# Refining a nanobody against hydroxyacylglutathione hydrolase GloC

The target is hydroxyacylglutathione hydrolase GloC from a Candidatus Acetothermia bacterium, possibly a single domain of the protein. Every structure and outcome here is computed, and no binding has been measured.

Target sequence: MVFQVLETPGHTPGSVTFKSGGMLFTGDTLFAGSCGRTDFPGGDWRAMLASLKRLYELPGEFKVYPGHEWTTTLGDERRTNCFMRQALDEA

Starting nanobody: EVQLVESGGGLVQPGGSLRLSCTASGMISKYYAMGWYRQAPGNQRELAATISSRGYTFYADSVKGRFTISRDKNTVYLQMNSLKPEDTAVYYCHLNPIGGGRYNERYWGQGTQVTVSS

Predicted starting complex, target first:
Amino acid sequence: MVFQVLETPGHTPGSVTFKSGGMLFTGDTLFAGSCGRTDFPGGDWRAMLASLKRLYELPGEFKVYPGHEWTTTLGDERRTNCFMRQALDEA
Amino acid sequence: EVQLVESGGGLVQPGGSLRLSCTASGMISKYYAMGWYRQAPGNQRELAATISSRGYTFYADSVKGRFTISRDKNTVYLQMNSLKPEDTAVYYCHLNPIGGGRYNERYWGQGTQVTVSS
């Protein structure tokens, strides 16, 4: 199994998302209906928005496995996640 | 630490209107989304409408054009027009701060019954 590493900073400067086939392991970047906190030291809201936009723009459909919390799909999050919608508009 | 106080439910005839409100109090993060999920008997809880702290909105297809969500500080309002029997459900206010999931138990209201019946 091959994993691609996408840089998705925001929660930390070094946060990444692993992509493998139809799966995304989003750590503390994308959650069902939310995104990671950026108010701890090293967090960066503008970086989070850019990272969410990067995930939004990935071609195709993915099952999303956050670092914790419920699984979701990228299609569902593109439609319903206000933070991803914000990222498209402002990032 | 966050408390949600809901109001505005009730019984109306088809075609009628109701306005739900939900006020959040306590320690609220800078970035969050608030809104309503609804649950009819025998069904799973489903997202009806949300609005973020920056004003970005989402509406389920089943309510789009009929429901309007708005926010004034820590209070959100759901204006529900052209109500149909299929809108009958318990409406739960929900606050989803960054760091939480869609069905996260972080902050939920107690629910308010909306019944659309002749």

Residues are numbered sequentially along each chain, without an antibody numbering scheme.

The starting nanobody spans helices and loops on the target. Its CDR2 lies along a helical stretch from target Arg79 to Glu90, while in CDR1, Tyr31 and Ala33 rest on target Trp45 and Phe83. CDR3 follows the target loop from Gly33 to Arg37, forming hydrogen bonds largely through its backbone.

Each candidate carries mutations in the binder and is compared with the reference, the best design so far. The starting nanobody is the first reference.

## 1. Candidate I98V

Ile98 in CDR3 lies against target Cys35, Gly36, Arg37, Trp45 and Phe83. According to the model, I98V likely has no effect on binding, so the reference stands. Valine keeps all these neighbors except Gly36, which suggests that isoleucine's extra carbon adds little.

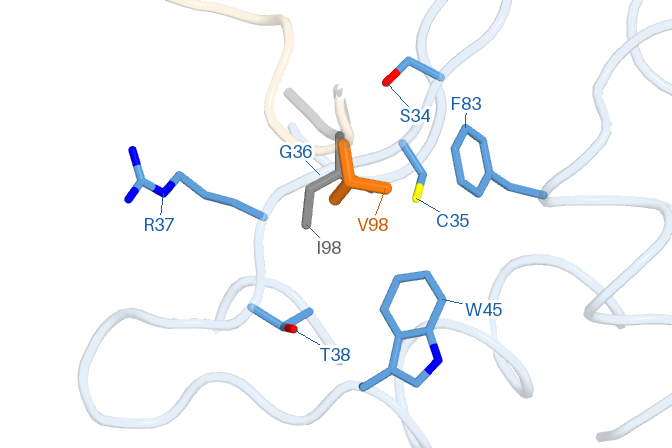
I98V beside target Cys35, Arg37, Trp45 and Phe83, with the old side chain gray, the new one orange and the target's residues blue. Here and below, any dashes link polar atoms that lie close in one sampled model; the text follows the consensus of the predictions, so the two can differ.

## 2. Candidate G99A

The backbone of Gly99 in CDR3 hydrogen-bonds to target Ser34 and to the backbone of Cys35. With G99A, the binder is predicted to be looser than the reference and is set aside. The model finds no reliable placement for it. Where backbones approach so closely, even a methyl group may crowd the target or restrict a conformation open to glycine.

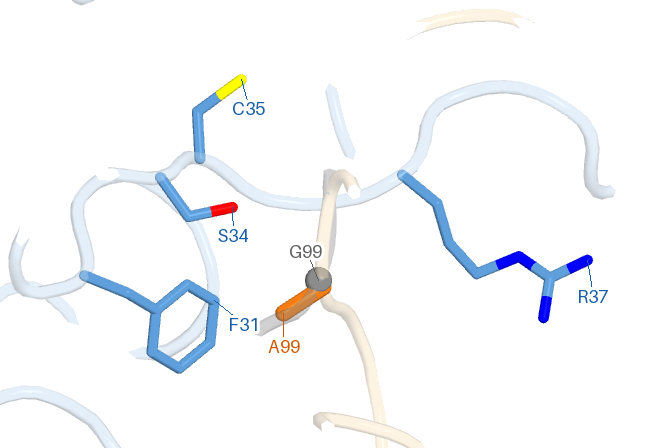
G99A near target Phe31, Ser34, Cys35 and Arg37.

## 3. Candidate Y31N, A33P, Y103W

In CDR1, Tyr31 rests on target Trp45 and Ala33 on target Phe83; Tyr103 in CDR3 has no consistent partner. Following these mutations, predicted binding is greatly reduced, and none is kept. The binder's position becomes uncertain. Proline could distort CDR1, and asparagine offers Trp45 less surface, but the effects cannot be separated.

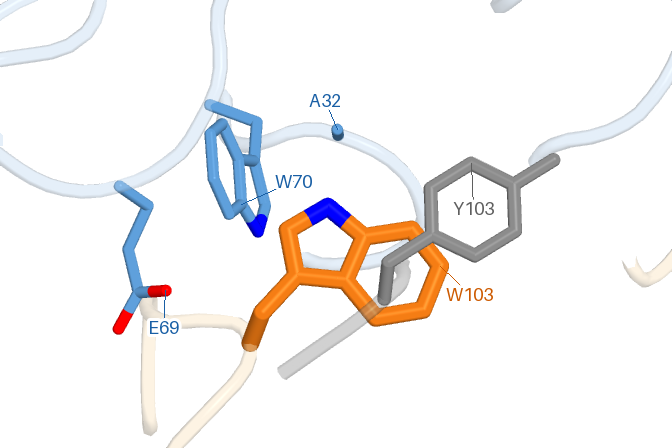
Y103W laid onto the reference pose, near target Ala32, Glu69 and Trp70.

## 4. Candidate Y56L, I98L

Tyr56 in CDR2 lies across target Gln86, Asp89 and Glu90 and hydrogen-bonds to both acids. Ile98 sits between the target's Cys35 loop, Trp45 and Phe83. In the computational screen, this pair is predicted to weaken binding sharply and is dropped. No dependable pose emerges. Leucine cannot make the tyrosine's hydrogen bonds and branches differently from isoleucine, so either mutation could be responsible.

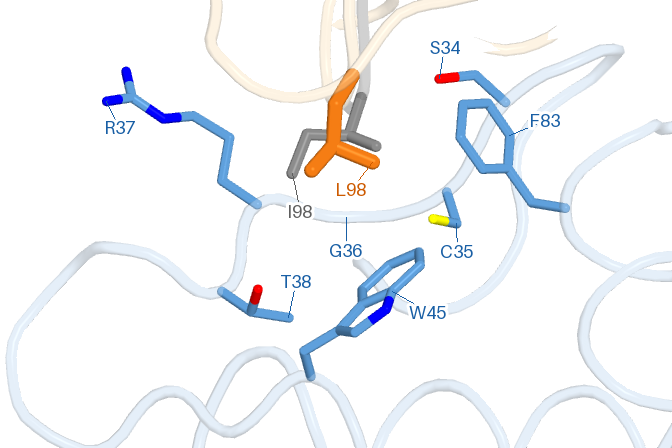
I98L among target Cys35, Gly36, Arg37, Trp45 and Phe83.

## 5. Candidate Y56W

Here Tyr56, the partner of target Gln86, Asp89 and Glu90, changes alone. Adding Y56W is expected to make binding weaker, so tyrosine stays. The model cannot settle on a placement. Tryptophan is aromatic and can donate a hydrogen bond, but its larger ring probably cannot present that donor to the acids as tyrosine does.

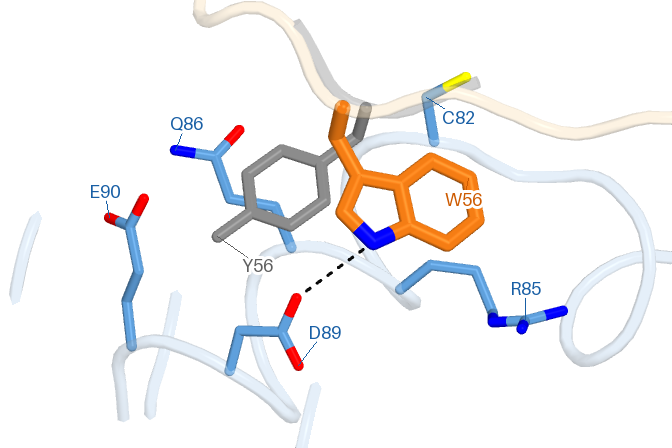
Y56W beside target Gln86, Asp89 and Glu90.

## 6. Candidate G101S

Gly101 in CDR3 only grazes target Phe31 and Glu69. Introducing G101S is predicted to leave binding intact, and the reference is unchanged. The backbone of Ser101 hydrogen-bonds to target Glu69. A small side chain seems acceptable here, although the bond brings no evident advantage.

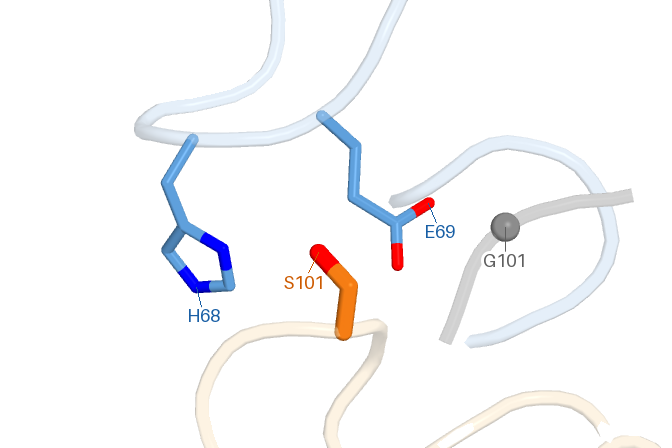
G101S near target His68 and Glu69, with the old binder laid onto the new pose.

## 7. Candidate R54N

Arg54 in CDR2 leans on target Gln86 and forms a salt bridge with Glu90. The model indicates that R54N likely makes no difference to binding, and arginine remains for now. Asn54 keeps the Gln86 contact and loses the salt bridge. That charge pair may be worth little, as often happens when water competes for both partners.

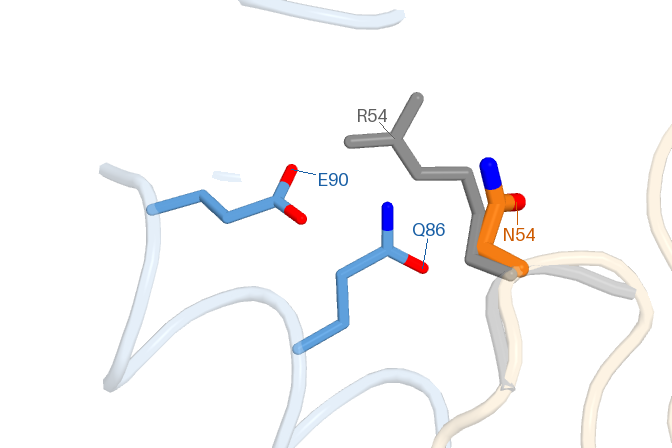
R54N beside target Gln86 and Glu90.

## 8. Candidate P97W, G99I

Pro97 and Gly99 in CDR3 both hydrogen-bond to target Ser34 through their backbones, and Gly99 also pairs with Cys35. The doubly mutated binder is predicted to be looser than the reference and is discarded. Its pose is unresolved. Bulk at position 99 plausibly disrupts the close backbone approach, as alanine may have done, though losing the rigid proline could also contribute.

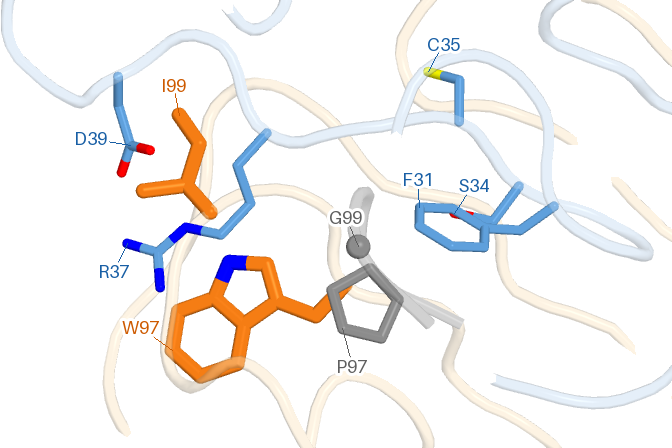
P97W and G99I laid onto the reference pose, near target Phe31, Ser34, Cys35 and Arg37.

## 9. Candidate F58Y

Phe58 in CDR2 rests against target Arg79 and Thr80. Following F58Y, predicted binding is enhanced, and this candidate becomes the reference. Tyr58 touches the same residues, so the contacts do not explain the gain. A hydroxyl may simply suit these polar surroundings better than a bare ring edge.

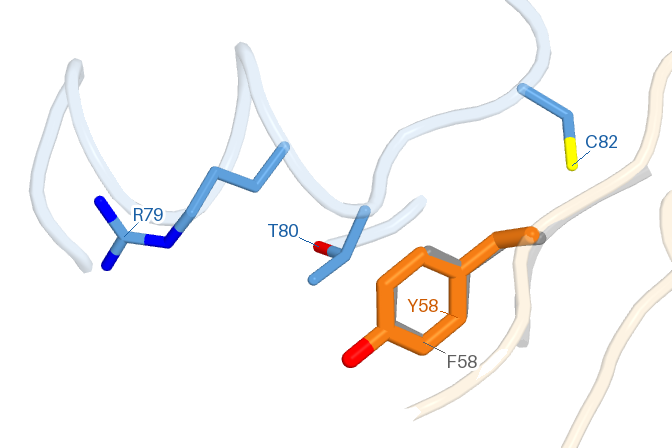
F58Y beside target Arg79, Thr80 and Cys82.

## 10. Candidate S52N

In the current reference, Ser52 of CDR2 makes only glancing contact with target Cys82. In the screen, S52N is predicted to strengthen binding, and it joins F58Y in the reference.

Asn52 fits against target Cys82 and Phe83 and hydrogen-bonds to Gln86 and the Cys82 backbone. Its amide apparently reaches partners that serine cannot. This seems to outweigh the loss of backbone hydrogen bonds from binder Thr57 to target Arg85 and binder Gly101 to target Glu69, and of binder Arg102's contact with target His68.

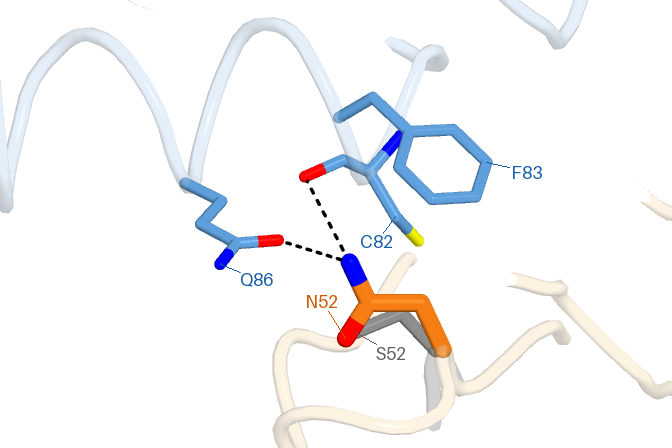
S52N beside target Cys82, Phe83 and Gln86.

## 11. Candidate R54Y, I98V

Arg54 contacts target Gln86 and pairs with Glu90, while Ile98 touches target Cys35, Gly36, Arg37, Trp45 and Phe83. Adding both mutations is expected to make binding tighter, and both are carried forward.

Tyr54 gives up the salt bridge and lies against target Trp45, Phe83 and Gln86; Val98 retains Cys35, Arg37 and Phe83. Binder Tyr31 and Ala33 lose their packing, while hydrogen bonds form from the binder's Thr57 backbone to target Arg85 and from binder Asn96 to the target's Ala32 backbone. Because I98V alone looked neutral earlier, the new aromatic packing is a plausible cause, but R54Y is not tested by itself.

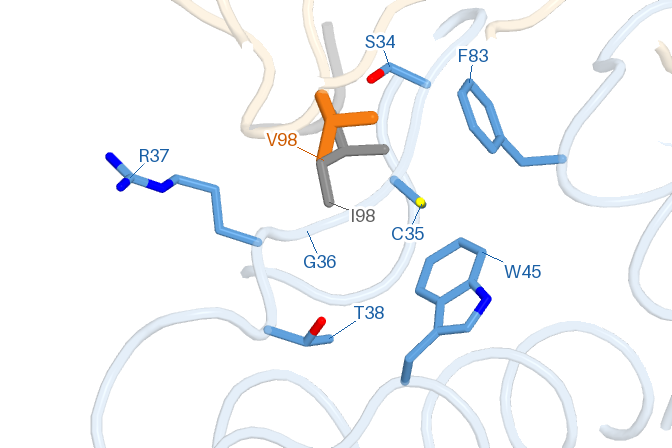
I98V among target Cys35, Arg37, Trp45 and Phe83.

## 12. Candidate V98L

Val98 nestles against target Cys35, Arg37 and Phe83. Introducing V98L is predicted to lower binding greatly, so valine stays. The model no longer places the binder with confidence. Valine and isoleucine both branch at the beta carbon, whereas leucine branches one carbon farther out. Shape therefore appears to matter more here than hydrophobicity alone.

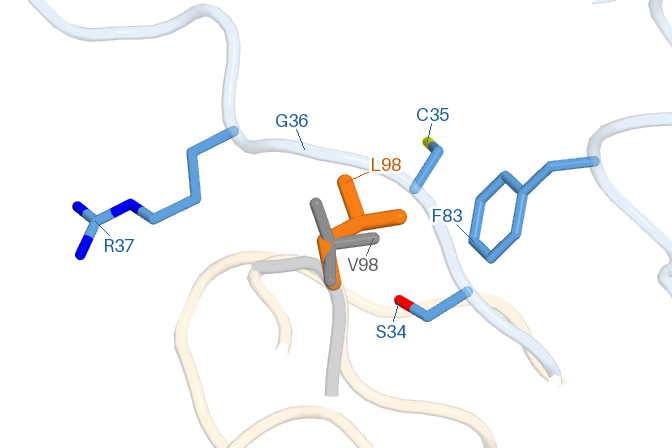
V98L among target Cys35, Gly36, Arg37 and Phe83.

## 13. Candidate Y31K, G100Y, R106Q

Tyr31 in CDR1 now has no stable target contact. In CDR3, Gly100 skims target Phe31, Ser34, Cys35 and Glu69, and Arg106 brushes target Ala32. By the model's account, these mutations likely enhance binding, and all three enter the reference.

Lys31 rests on target Trp45, Tyr100 reaches target His11, Asp28, Arg37 and Phe40, and Gln106 only grazes target Ala32 and Trp70. Binder Tyr54 leaves target Phe83 but hydrogen-bonds to Trp45. The backbones of binder Gly99 and Gly101 gain hydrogen bonds to the target's Arg37 backbone and to Asp28, respectively. A ring with a polar tip plausibly suits the mixed aromatic and charged patch at position 100, but no mutation can be credited individually.

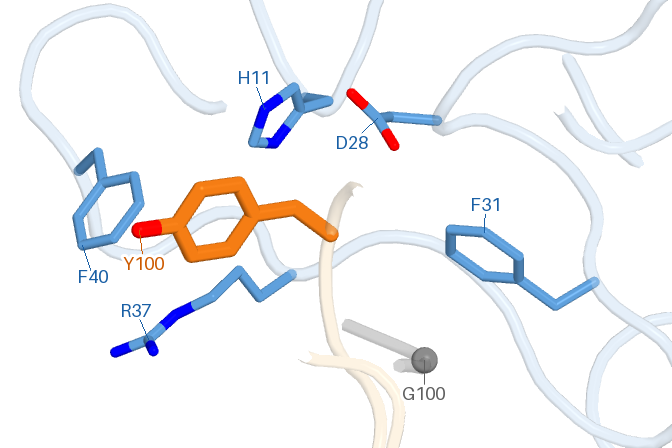
G100Y among target His11, Asp28, Arg37 and Phe40, with the old binder laid onto the new pose.

## 14. Candidate Y32S

Tyr32 in CDR1 makes only marginal contact with target Phe83. With Y32S, the binder is predicted to be much looser than the reference and is not retained. No trustworthy pose is found. So slight a contact hardly explains the loss; the tyrosine may instead support the binder's own loops.

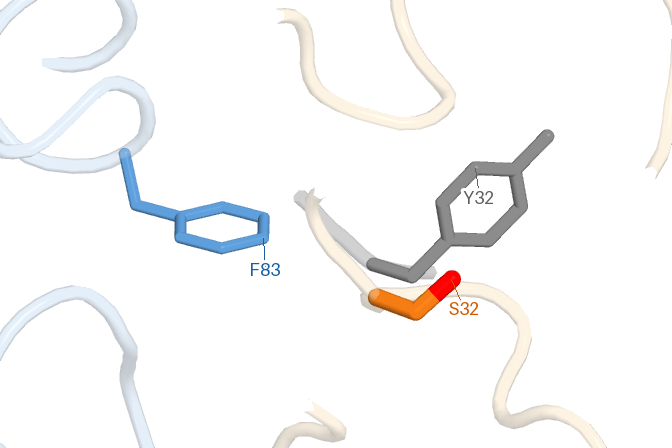
Y32S near target Phe83.

## 15. Candidate N52F

Asn52 sits against target Cys82 and Phe83 and hydrogen-bonds to Gln86 and the Cys82 backbone. Following N52F, predicted binding is sharply reduced, and asparagine is kept. The binder's placement becomes unreliable. Phenylalanine cannot make those hydrogen bonds and is probably too large for a site that accepts serine and asparagine.

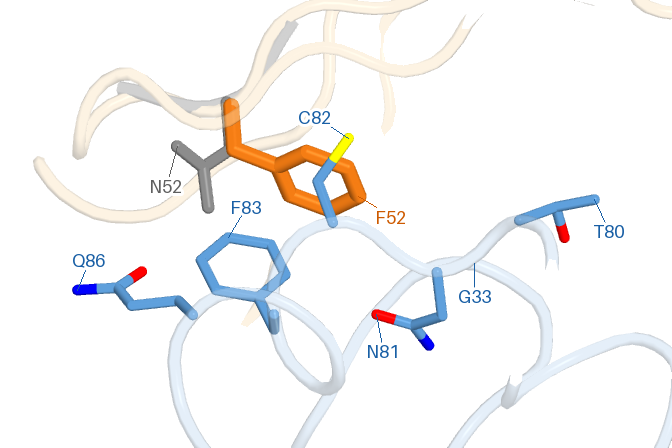
N52F laid onto the reference pose, near target Cys82, Phe83 and Gln86.

## 16. Candidate R102G

Arg102 in CDR3 lightly brushes target Glu69. In the screen, R102G is predicted to weaken binding severely, so the reference holds.

The pose shifts, with Gly102 grazing target Ala32 and Glu69. Binder Ala33 gains packing on target Phe83, but binder Asn52 loses it, and target Trp45 loses both its contact with Lys31 and its hydrogen bond with Tyr54. Glycine may make CDR3 too flexible, or the positive charge near Glu69 may be missed.

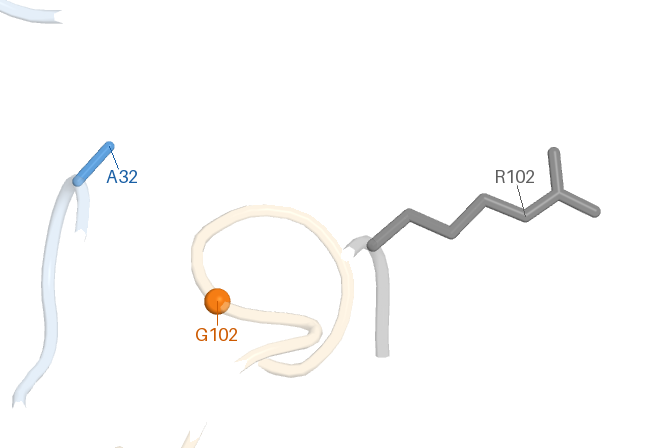
R102G near target Ala32, with the old binder laid onto the new pose.

## 17. Candidate Y32F

Tyr32, at the fringe of target Phe83, now loses only its hydroxyl. Adding Y32F is expected to make binding far weaker, and tyrosine remains.

Phe32 still grazes target Phe83, and binder Leu47 gains contact with target Thr80. However, the backbone hydrogen bonds from binder Gly99 to target Arg37 and binder Gly101 to target Asp28 disappear. Taken with Y32S, this suggests that a hydroxyl held at the end of a ring helps organize CDR3.

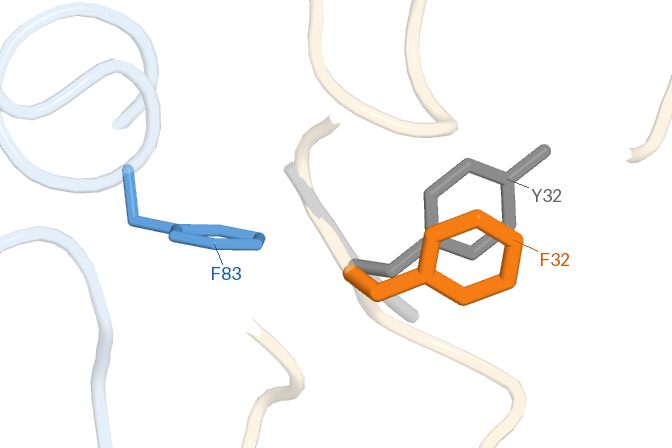
Y32F near target Phe83.

## 18. Candidate T50M, Y56R

In CDR2, Thr50 touches target Cys82, and Tyr56 lies over target Gln86 while hydrogen-bonding to Asp89 and Glu90. Introducing this pair is predicted to lower binding greatly, and neither mutation is kept. The model yields no convincing pose. Arginine complements the acids in charge but may lack tyrosine's fit, and methionine may crowd Cys82; the two effects are not separated.

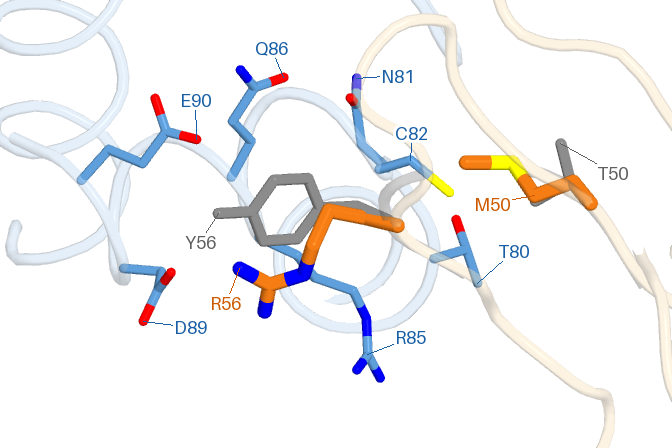
T50M and Y56R laid onto the reference pose, near target Cys82, Gln86, Asp89 and Glu90.

## 19. Candidate A33V, Y54R

Ala33 in CDR1 is in light contact with target Gly33 and Phe83. Tyr54 rests on target Trp45 and Gln86 and hydrogen-bonds to Trp45. The model suggests that these mutations likely diminish binding greatly, leaving the reference in place.

Val33 presses on target Phe83, and Arg54 keeps Gln86 and restores the Glu90 salt bridge but abandons Trp45. Binder Tyr103 meets target His68, while binder Asn96 and Pro97 lose their hydrogen bonds to target Ala32, Gly33 and Ser34. Valine may displace CDR3, the loss of Tyr54 may be costly, or both.

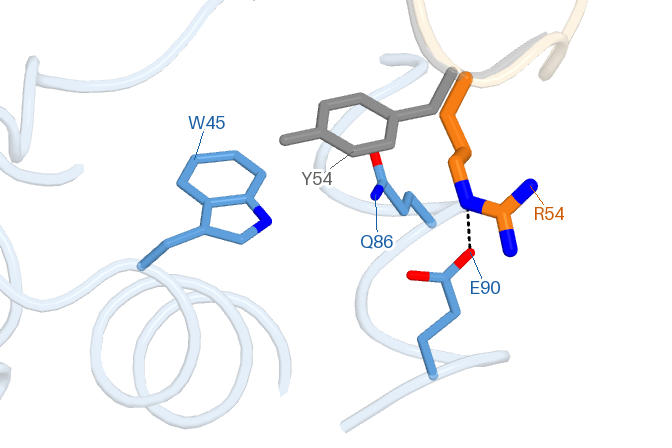
Y54R beside target Trp45, Gln86 and Glu90.

## The resulting design

Candidate 13 is the best overall, carrying Y31K, S52N, R54Y, F58Y, I98V, G100Y and R106Q. Its interface is modelled with confidence, and it is predicted to bind far better than the starting nanobody.

Final nanobody: EVQLVESGGGLVQPGGSLRLSCTASGMISKKYAMGWYRQAPGNQRELAATINSYGYTYYADSVKGRFTISRDKNTVYLQMNSLKPEDTAVYYCHLNPVGYGRYNEQYWGQGTQVTVSS

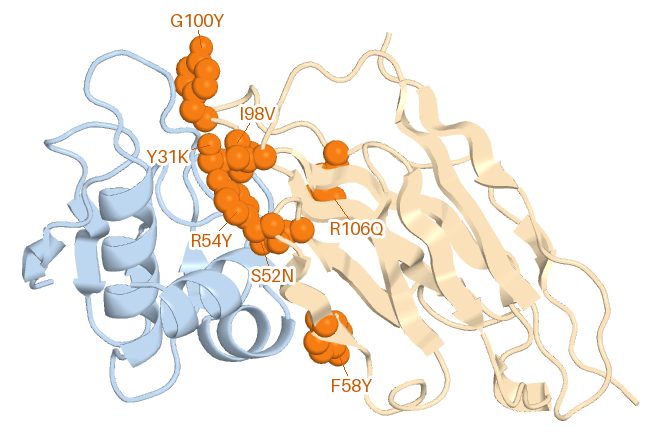
The final complex, with the target pale blue, the binder pale orange and side chains that differ from the start as orange spheres.

## What the predictions favor for this target

Along the target's helical stretch, the predictions favor CDR2 side chains that combine packing with polar groups. Binder position 52 suits a compact amide that reaches target Cys82 and Gln86. Tyrosine is preferred at 56, facing target Asp89 and Glu90, and at 58, against target Arg79 and Thr80. The best design also covers target Trp45 with Tyr54 and Lys31, each introduced alongside other mutations, while the salt bridge to Glu90 appears dispensable.

Along the target loop, the predictions favor a close CDR3 backbone approach, with Asn96 and Pro97 in place, a beta-branched valine or isoleucine at 98, and glycine at 99. Tyrosine at 100 extends the interface to target His11, Asp28 and Phe40, although its separate contribution is unknown.

The changes to avoid in the binder are a bulky ring at 52, tryptophan at 56, leucine at 98 and added bulk at 99. The predictions also favor keeping Tyr32 and Arg102, which scarcely touch the target but may hold the binding loops in shape.